Engineer: The target is a class II aldolase/adducin N-terminal domain-containing protein from Agaricomycetes fungi, possibly just one domain of it. Its sequence is: MPSLPFTLTAGVRTSDKVYIAPSGVQKERIQPTHIFVLPYPQSLTPDNDRRFLRRPTATLKESACTPLFWNAFDLRSAGSCIHTHSQNAVLATLLWTGPVFKISHQMIKGVRIGGTGQALSYLDTLEVPIIENTPNEEDLKDSMAEAMIKYPAAAGVLVRCHGVYVWGNDWEKAKTQTECLDYLFEIAVKMKLAGLPVLQGENAVTA

The starting binder is a 113-residue nanobody, numbered sequentially rather than by an antibody scheme: QVQLQESGGGLVQAGGSLRLSCAASGNPSDFPWMGWYRQAPGKEREFVAAINIDGKTYYADSVKGRFTISRDNAKNTVYLQMNSLKPEDTAVYYCASINIGYWGQGTQVTVSS

Where is the site?

Analyst: It spans the target's helical residues Asp74 to Arg76 and Asp142 to Lys150, with loop residues including Ser43, Ser77 and Pro152. Every structure and outcome here comes from computational prediction, not from an assay. Each mutant is compared with the parent sequence, meaning the best design so far.

Engineer: Binder Gly101, in CDR3, only grazes target Ile113 and Pro152. Is p.Gly101Asn predicted to bind better, worse or the same?

Analyst: Far better, and it becomes the parent sequence. Asn101 adds just a light touch on target Ala153, but binder Tyr58 now rests against target Glu146, and binder Asn99 hydrogen-bonds to the target's Asp74 backbone. Replacing flexible glycine may steady the loop.

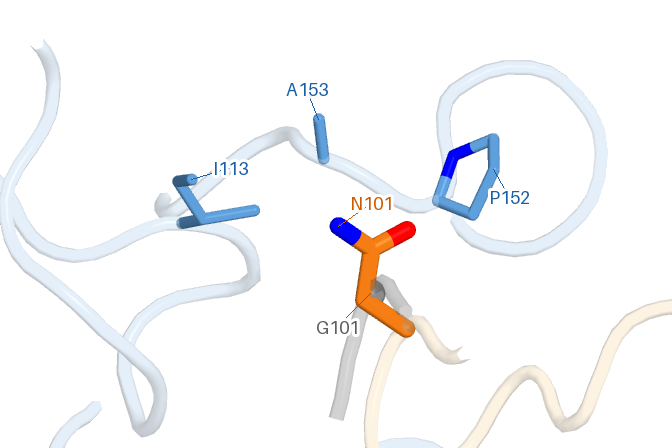
Substitution p.Gly101Asn, with the old side chain in gray, the new one in orange, and target Ile113, Pro152 and Ala153 in blue. The close-ups each come from a single predicted structure, whose polar contacts are dashed; the description keeps to bonds found in a majority of the models.

Engineer: Binder Asn101 lightly touches target Ile113, Pro152 and Ala153. Is p.Asn101Arg expected to increase affinity?

Analyst: No, a large decrease is expected. Arginine hydrogen-bonds to the target's Ile113 backbone, and other packing appears, but binder Glu44 loses its salt bridge to target Lys102, and binder Asn99 its bond to target Asp74. A long, charged side chain may shift the pose.

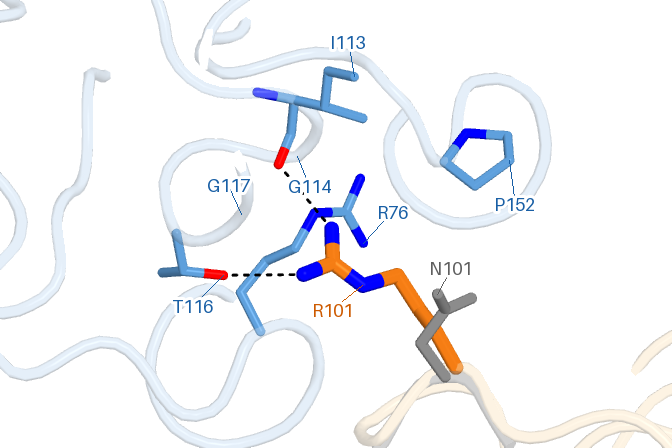
Substitution p.Asn101Arg near target Arg76, Ile113 and Pro152, with the old binder laid onto the new pose.

Engineer: Binder Ile98, also in CDR3, sits against target Ile149. Is p.Ile98Val likely to hurt the interaction?

Analyst: Yes, it likely hurts a great deal. Valine merely brushes target Leu75, Arg76, Met148 and Ile149, and binder Asn99 lets go of target Asp74. One carbon shorter, it probably cannot fill this hydrophobic space.

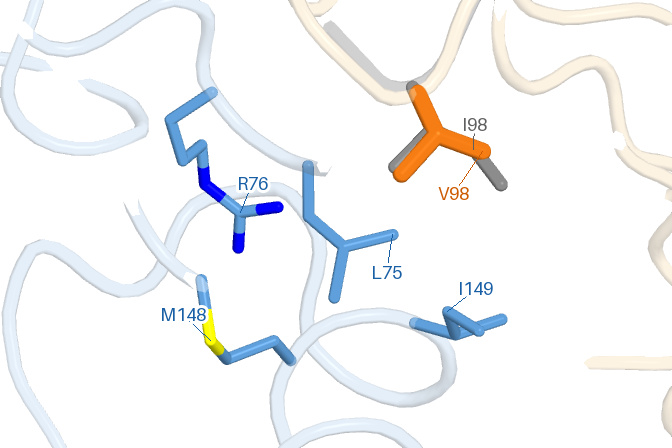
Substitution p.Ile98Val with target Leu75, Arg76, Met148 and Ile149.

Engineer: Binder Asn99, in CDR3, hydrogen-bonds to target Ser77 and the Asp74 backbone. Does p.Asn99Ala make the association less stable?

Analyst: Yes, it is predicted to become less stable. Alanine only skims target Asp74 through Ser77, and the binder's Glu44 salt bridge disappears. A methyl group cannot replace the amide's hydrogen bonds, which plausibly explains the loss.

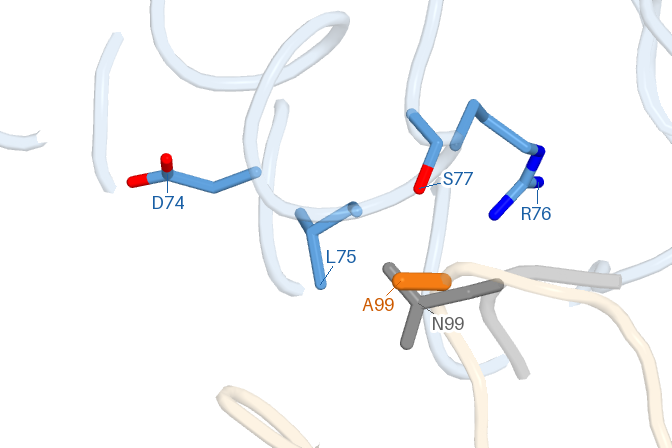
Substitution p.Asn99Ala with target Asp74, Leu75, Arg76 and Ser77.

Engineer: Suppose I introduce p.Ile98Tyr, replacing the binder isoleucine that leans on target Ile149. What happens to binding?

Analyst: Predicted binding decreases sharply. Tyrosine still meets target Ile149, but the binder's Glu44 salt bridge and its Asn99 bond to target Asp74 both go. With valine also unfavorable, this space seems to need a close match in size and shape.

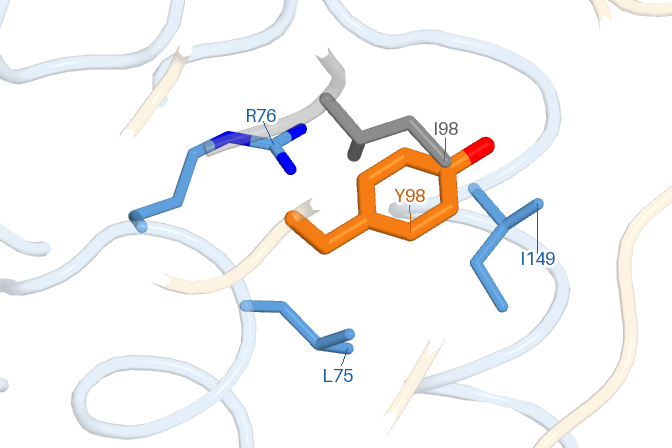
Substitution p.Ile98Tyr with target Leu75, Arg76 and Ile149.

Engineer: Is p.Asn99Thr better, worse or the same, given that binder Asn99 bonds to target Asp74 and Ser77?

Analyst: Worse, by the prediction. Threonine lies against target Arg76 but makes neither hydrogen bond. Polarity alone seems insufficient, perhaps because its hydroxyl lacks the amide's reach.

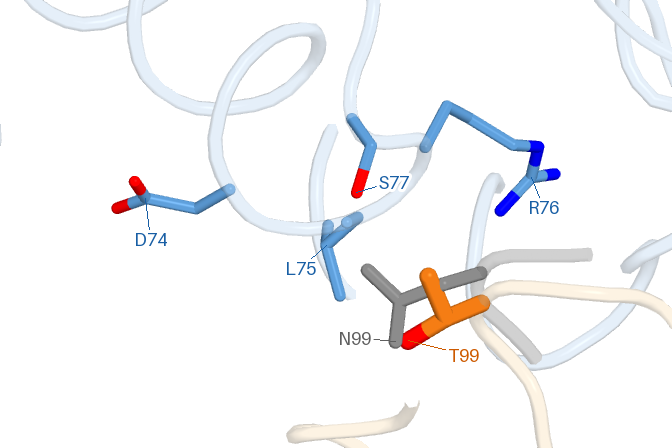
Substitution p.Asn99Thr with target Asp74, Leu75, Arg76 and Ser77.

Engineer: Is p.Asn101Asp expected to increase affinity, at the binder position that skims target Ile113, Pro152 and Ala153?

Analyst: No, a large decrease is expected. Aspartate holds no lasting target contact, and the binder's Glu44 salt bridge and Asn99 bond to target Asp74 are lost. Its shape resembles asparagine's, so charge beside this nonpolar patch is the likely problem.

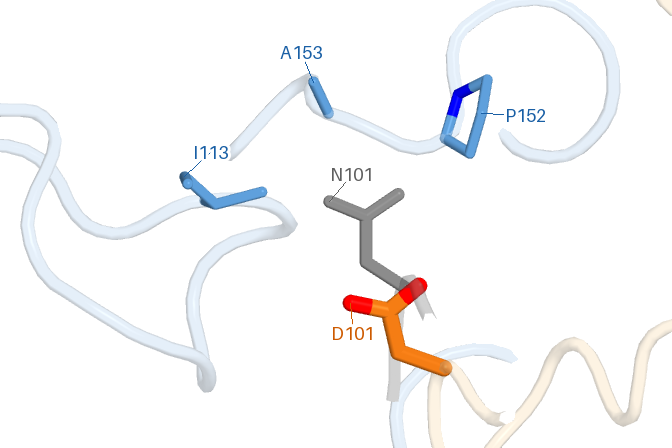
Substitution p.Asn101Asp with target Ile113, Pro152 and Ala153.

Engineer: Is p.Asn99Tyr likely to hurt? It replaces the binder amide that bonds to target Asp74 and Ser77.

Analyst: Yes, it likely hurts badly. The mutant has no reliably predicted placement, so its contacts cannot be read. The ring may simply be too bulky here.

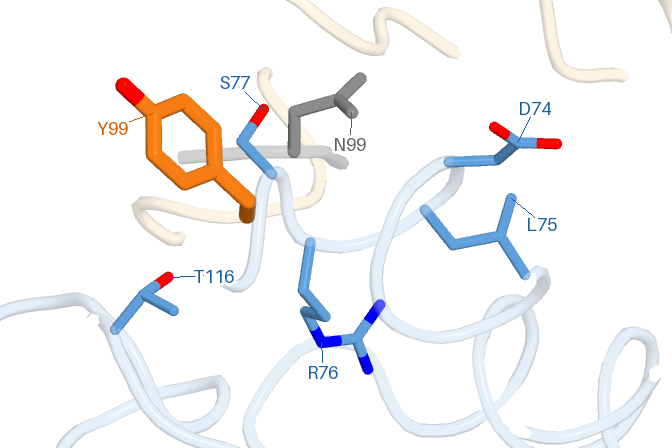
Substitution p.Asn99Tyr with target Asp74 through Ser77 and Thr116.

Engineer: Binder Tyr58, in CDR2, lies across target Glu146 and Ile149. Does p.Tyr58Trp make the association less stable?

Analyst: Yes, far less stable in the model. Tryptophan keeps target Ile149 but not Glu146, and the binder's Glu44 salt bridge and Asn99 bond to target Asp74 vanish. The wider ring may fit this helix poorly.

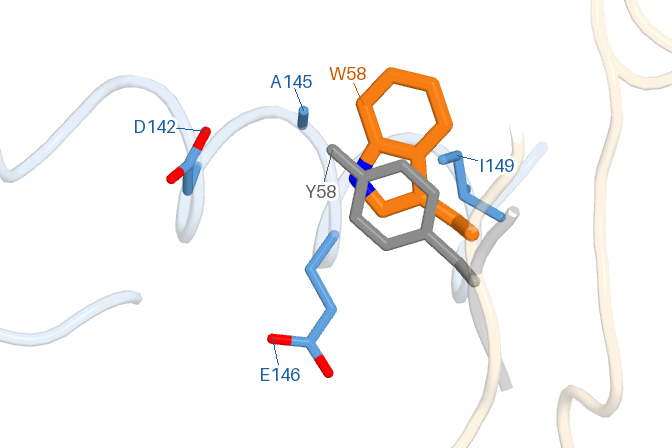
Substitution p.Tyr58Trp with target Asp142, Ala145, Glu146 and Ile149.

Engineer: What happens to binding with p.Asn101Gln? Binder Asn101 makes only glancing contact with target Ile113, Pro152 and Ala153.

Analyst: Predicted binding increases, so this becomes the parent sequence. Still neutral but longer, glutamine hydrogen-bonds to the target's Pro152 backbone, which may account for the gain. Binder Trp33, Ala50 and Asp54 also pick up target Asp74, Ile149 and Ser43, respectively. Binder Glu44 loses its salt bridge but escapes the like charge of target Glu127. The binder's Asn99 bond to target Asp74 goes too, so neither lost link seems essential.

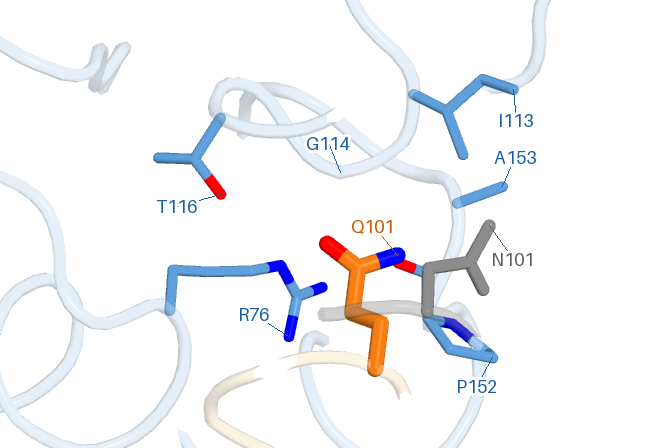
Substitution p.Asn101Gln with target Arg76, Ile113, Pro152 and Ala153.

Engineer: Binder Trp33, in CDR1, covers target Asp74, Leu75 and Ile149. Is p.Trp33Pro better, worse or the same?

Analyst: Far worse, in the prediction. Proline reaches only target Leu75. Binder Asp54 loses its hydrogen bond to target Ser43, and binder Tyr58 loses those it now makes to target Asp142. The large ring probably bridges the two helices in a way proline cannot.

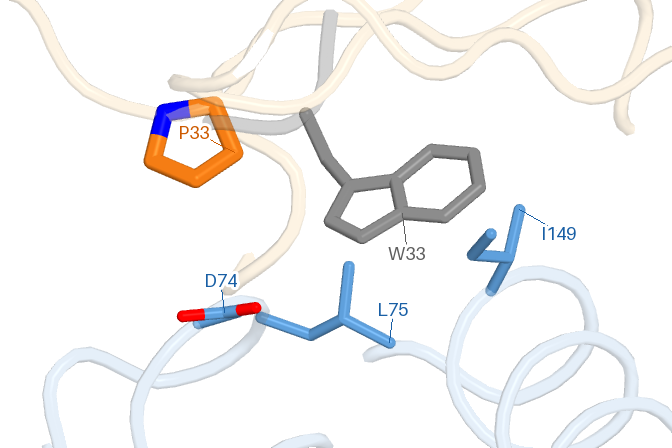
Substitution p.Trp33Pro with target Asp74, Leu75 and Ile149.

Engineer: Next door, binder Pro32 rests on target Asp74. Is p.Pro32Ile expected to increase affinity?

Analyst: Yes, an increase is expected, and the substitution joins Gln101 in the parent sequence. Isoleucine keeps that contact, and binder Asn99 settles against target Arg76, while binder Tyr58 gives up its bond to the target's Asp142 backbone. These contacts do not clearly explain the gain, though removing proline's constraint may let CDR1 sit better.

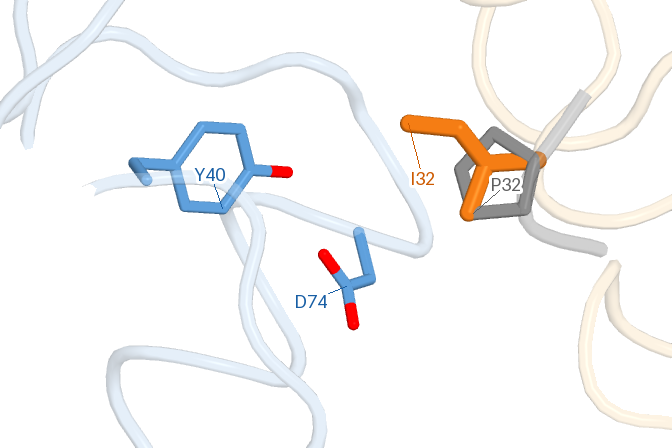
Substitution p.Pro32Ile with target Tyr40 and Asp74.

Engineer: Binder Tyr58 now hydrogen-bonds to target Asp142 and lies along Ala145, Glu146 and Ile149. Is p.Tyr58Lys likely to hurt?

Analyst: No, the interaction probably stays about the same, and the parent sequence keeps tyrosine. Lysine lies against target Glu146 and Ile149 and forms a salt bridge with Glu146. That pairing may offset the lost hydrogen bond, so an aromatic ring seems optional.

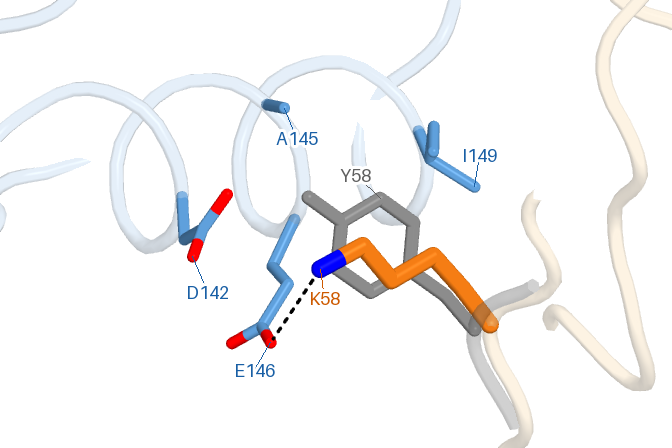
Substitution p.Tyr58Lys with target Asp142, Ala145, Glu146 and Ile149.

Engineer: In the current parent sequence, binder Gln101 hydrogen-bonds to target Arg76. Does p.Gln101Phe make the association less stable?

Analyst: No, predicted stability is about the same, and glutamine stays. Phenylalanine nestles against target Ile113, Pro152 and Ala153, apparently trading a hydrogen bond for nonpolar contact. Since this ring is tolerated, arginine's problem was probably charge more than bulk.

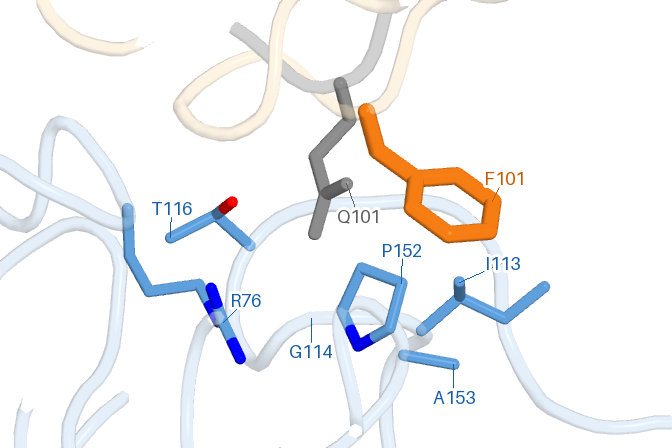
Substitution p.Gln101Phe with target Arg76, Ile113, Pro152 and Ala153.

Engineer: Binder Asn99 now presses on target Leu75 and Arg76 and hydrogen-bonds to Ser77. If I introduce p.Asn99Leu, what happens to binding?

Analyst: Predicted binding falls steeply, and the model finds no dependable arrangement for the complex. Leucine is close to asparagine in size but its side chain cannot hydrogen-bond, suggesting that the amide itself matters.

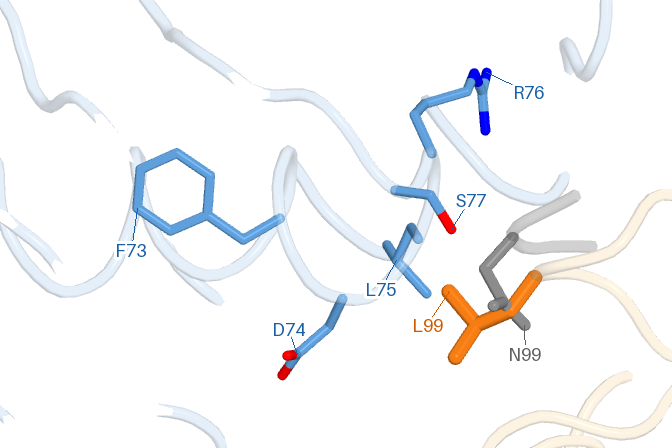
Substitution p.Asn99Leu with target Phe73 through Ser77.

Engineer: Is p.Trp33Gly better, worse or the same? It replaces the binder ring spanning target Asp74, Leu75 and Ile149.

Analyst: It is predicted to be far worse. Glycine keeps no consistent contact, and binder Tyr58 loses its bond to target Asp142. Flexible glycine and rigid proline both fare poorly, which points to the missing ring as the cause.

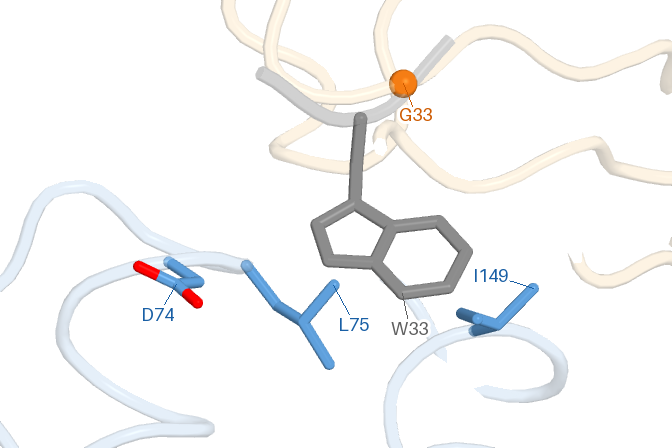
Substitution p.Trp33Gly with target Asp74, Leu75 and Ile149.

Engineer: Binder Ile98 still sits against target Ile149. Is p.Ile98Asp expected to increase affinity?

Analyst: No, a large decrease is expected, with no trustworthy binding pose. Burying a carboxylate against a hydrophobic side chain is probably too costly.

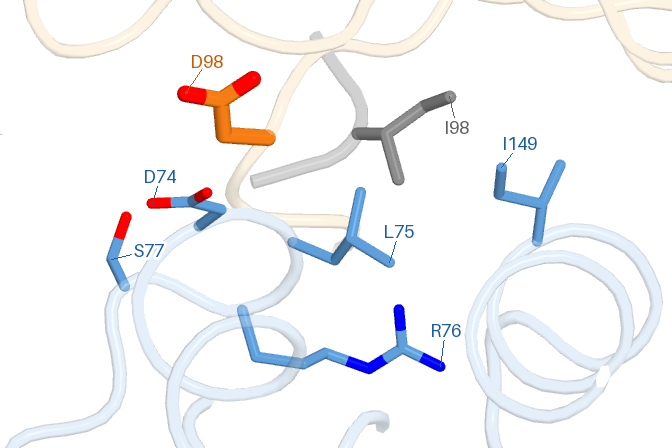
Substitution p.Ile98Asp with target Asp74 through Ser77 and Ile149.

Engineer: Which design comes out best overall?

Analyst: The one carrying p.Pro32Ile and p.Gly101Gln. It is predicted to bind far better than the start, with a confidently modelled interface. Its sequence is: QVQLQESGGGLVQAGGSLRLSCAASGNPSDFIWMGWYRQAPGKEREFVAAINIDGKTYYADSVKGRFTISRDNAKNTVYLQMNSLKPEDTAVYYCASINIQYWGQGTQVTVSS

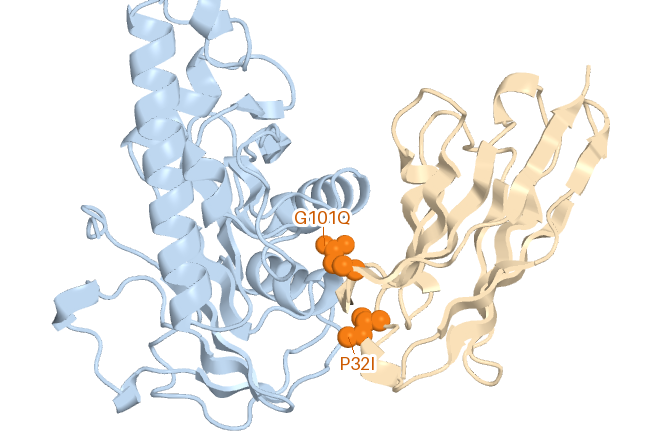
The whole final complex, with the target in pale blue, the binder in pale orange, and side chains that differ from the start as orange spheres.

Engineer: What does this target want from a binder?

Analyst: The predictions favor a close hydrophobic fit around target Ile149, supplied by binder Trp33, Phe47, Ala50, Tyr58 and Ile98. Keep the large ring at binder position 33, which also covers target Leu75, and isoleucine at 98. Binder Tyr37 bonds to the target's Ile149 backbone and joins binder Trp103 against target Pro152, though these framework residues go untested.

Around that core, they favor binder Asn99 for its hydrogen bond to target Ser77, isoleucine over proline at binder position 32, and an uncharged glutamine or phenylalanine at 101. Facing target Asp142 and Glu146, binder position 58 takes tyrosine or lysine, while binder Lys56 forms a salt bridge with target Asp142.

In the binder, the predictions argue against either charge at 101, small residues at 33, tryptophan at 58, smaller, aromatic or acidic residues at 98, and giving up the amide at 99.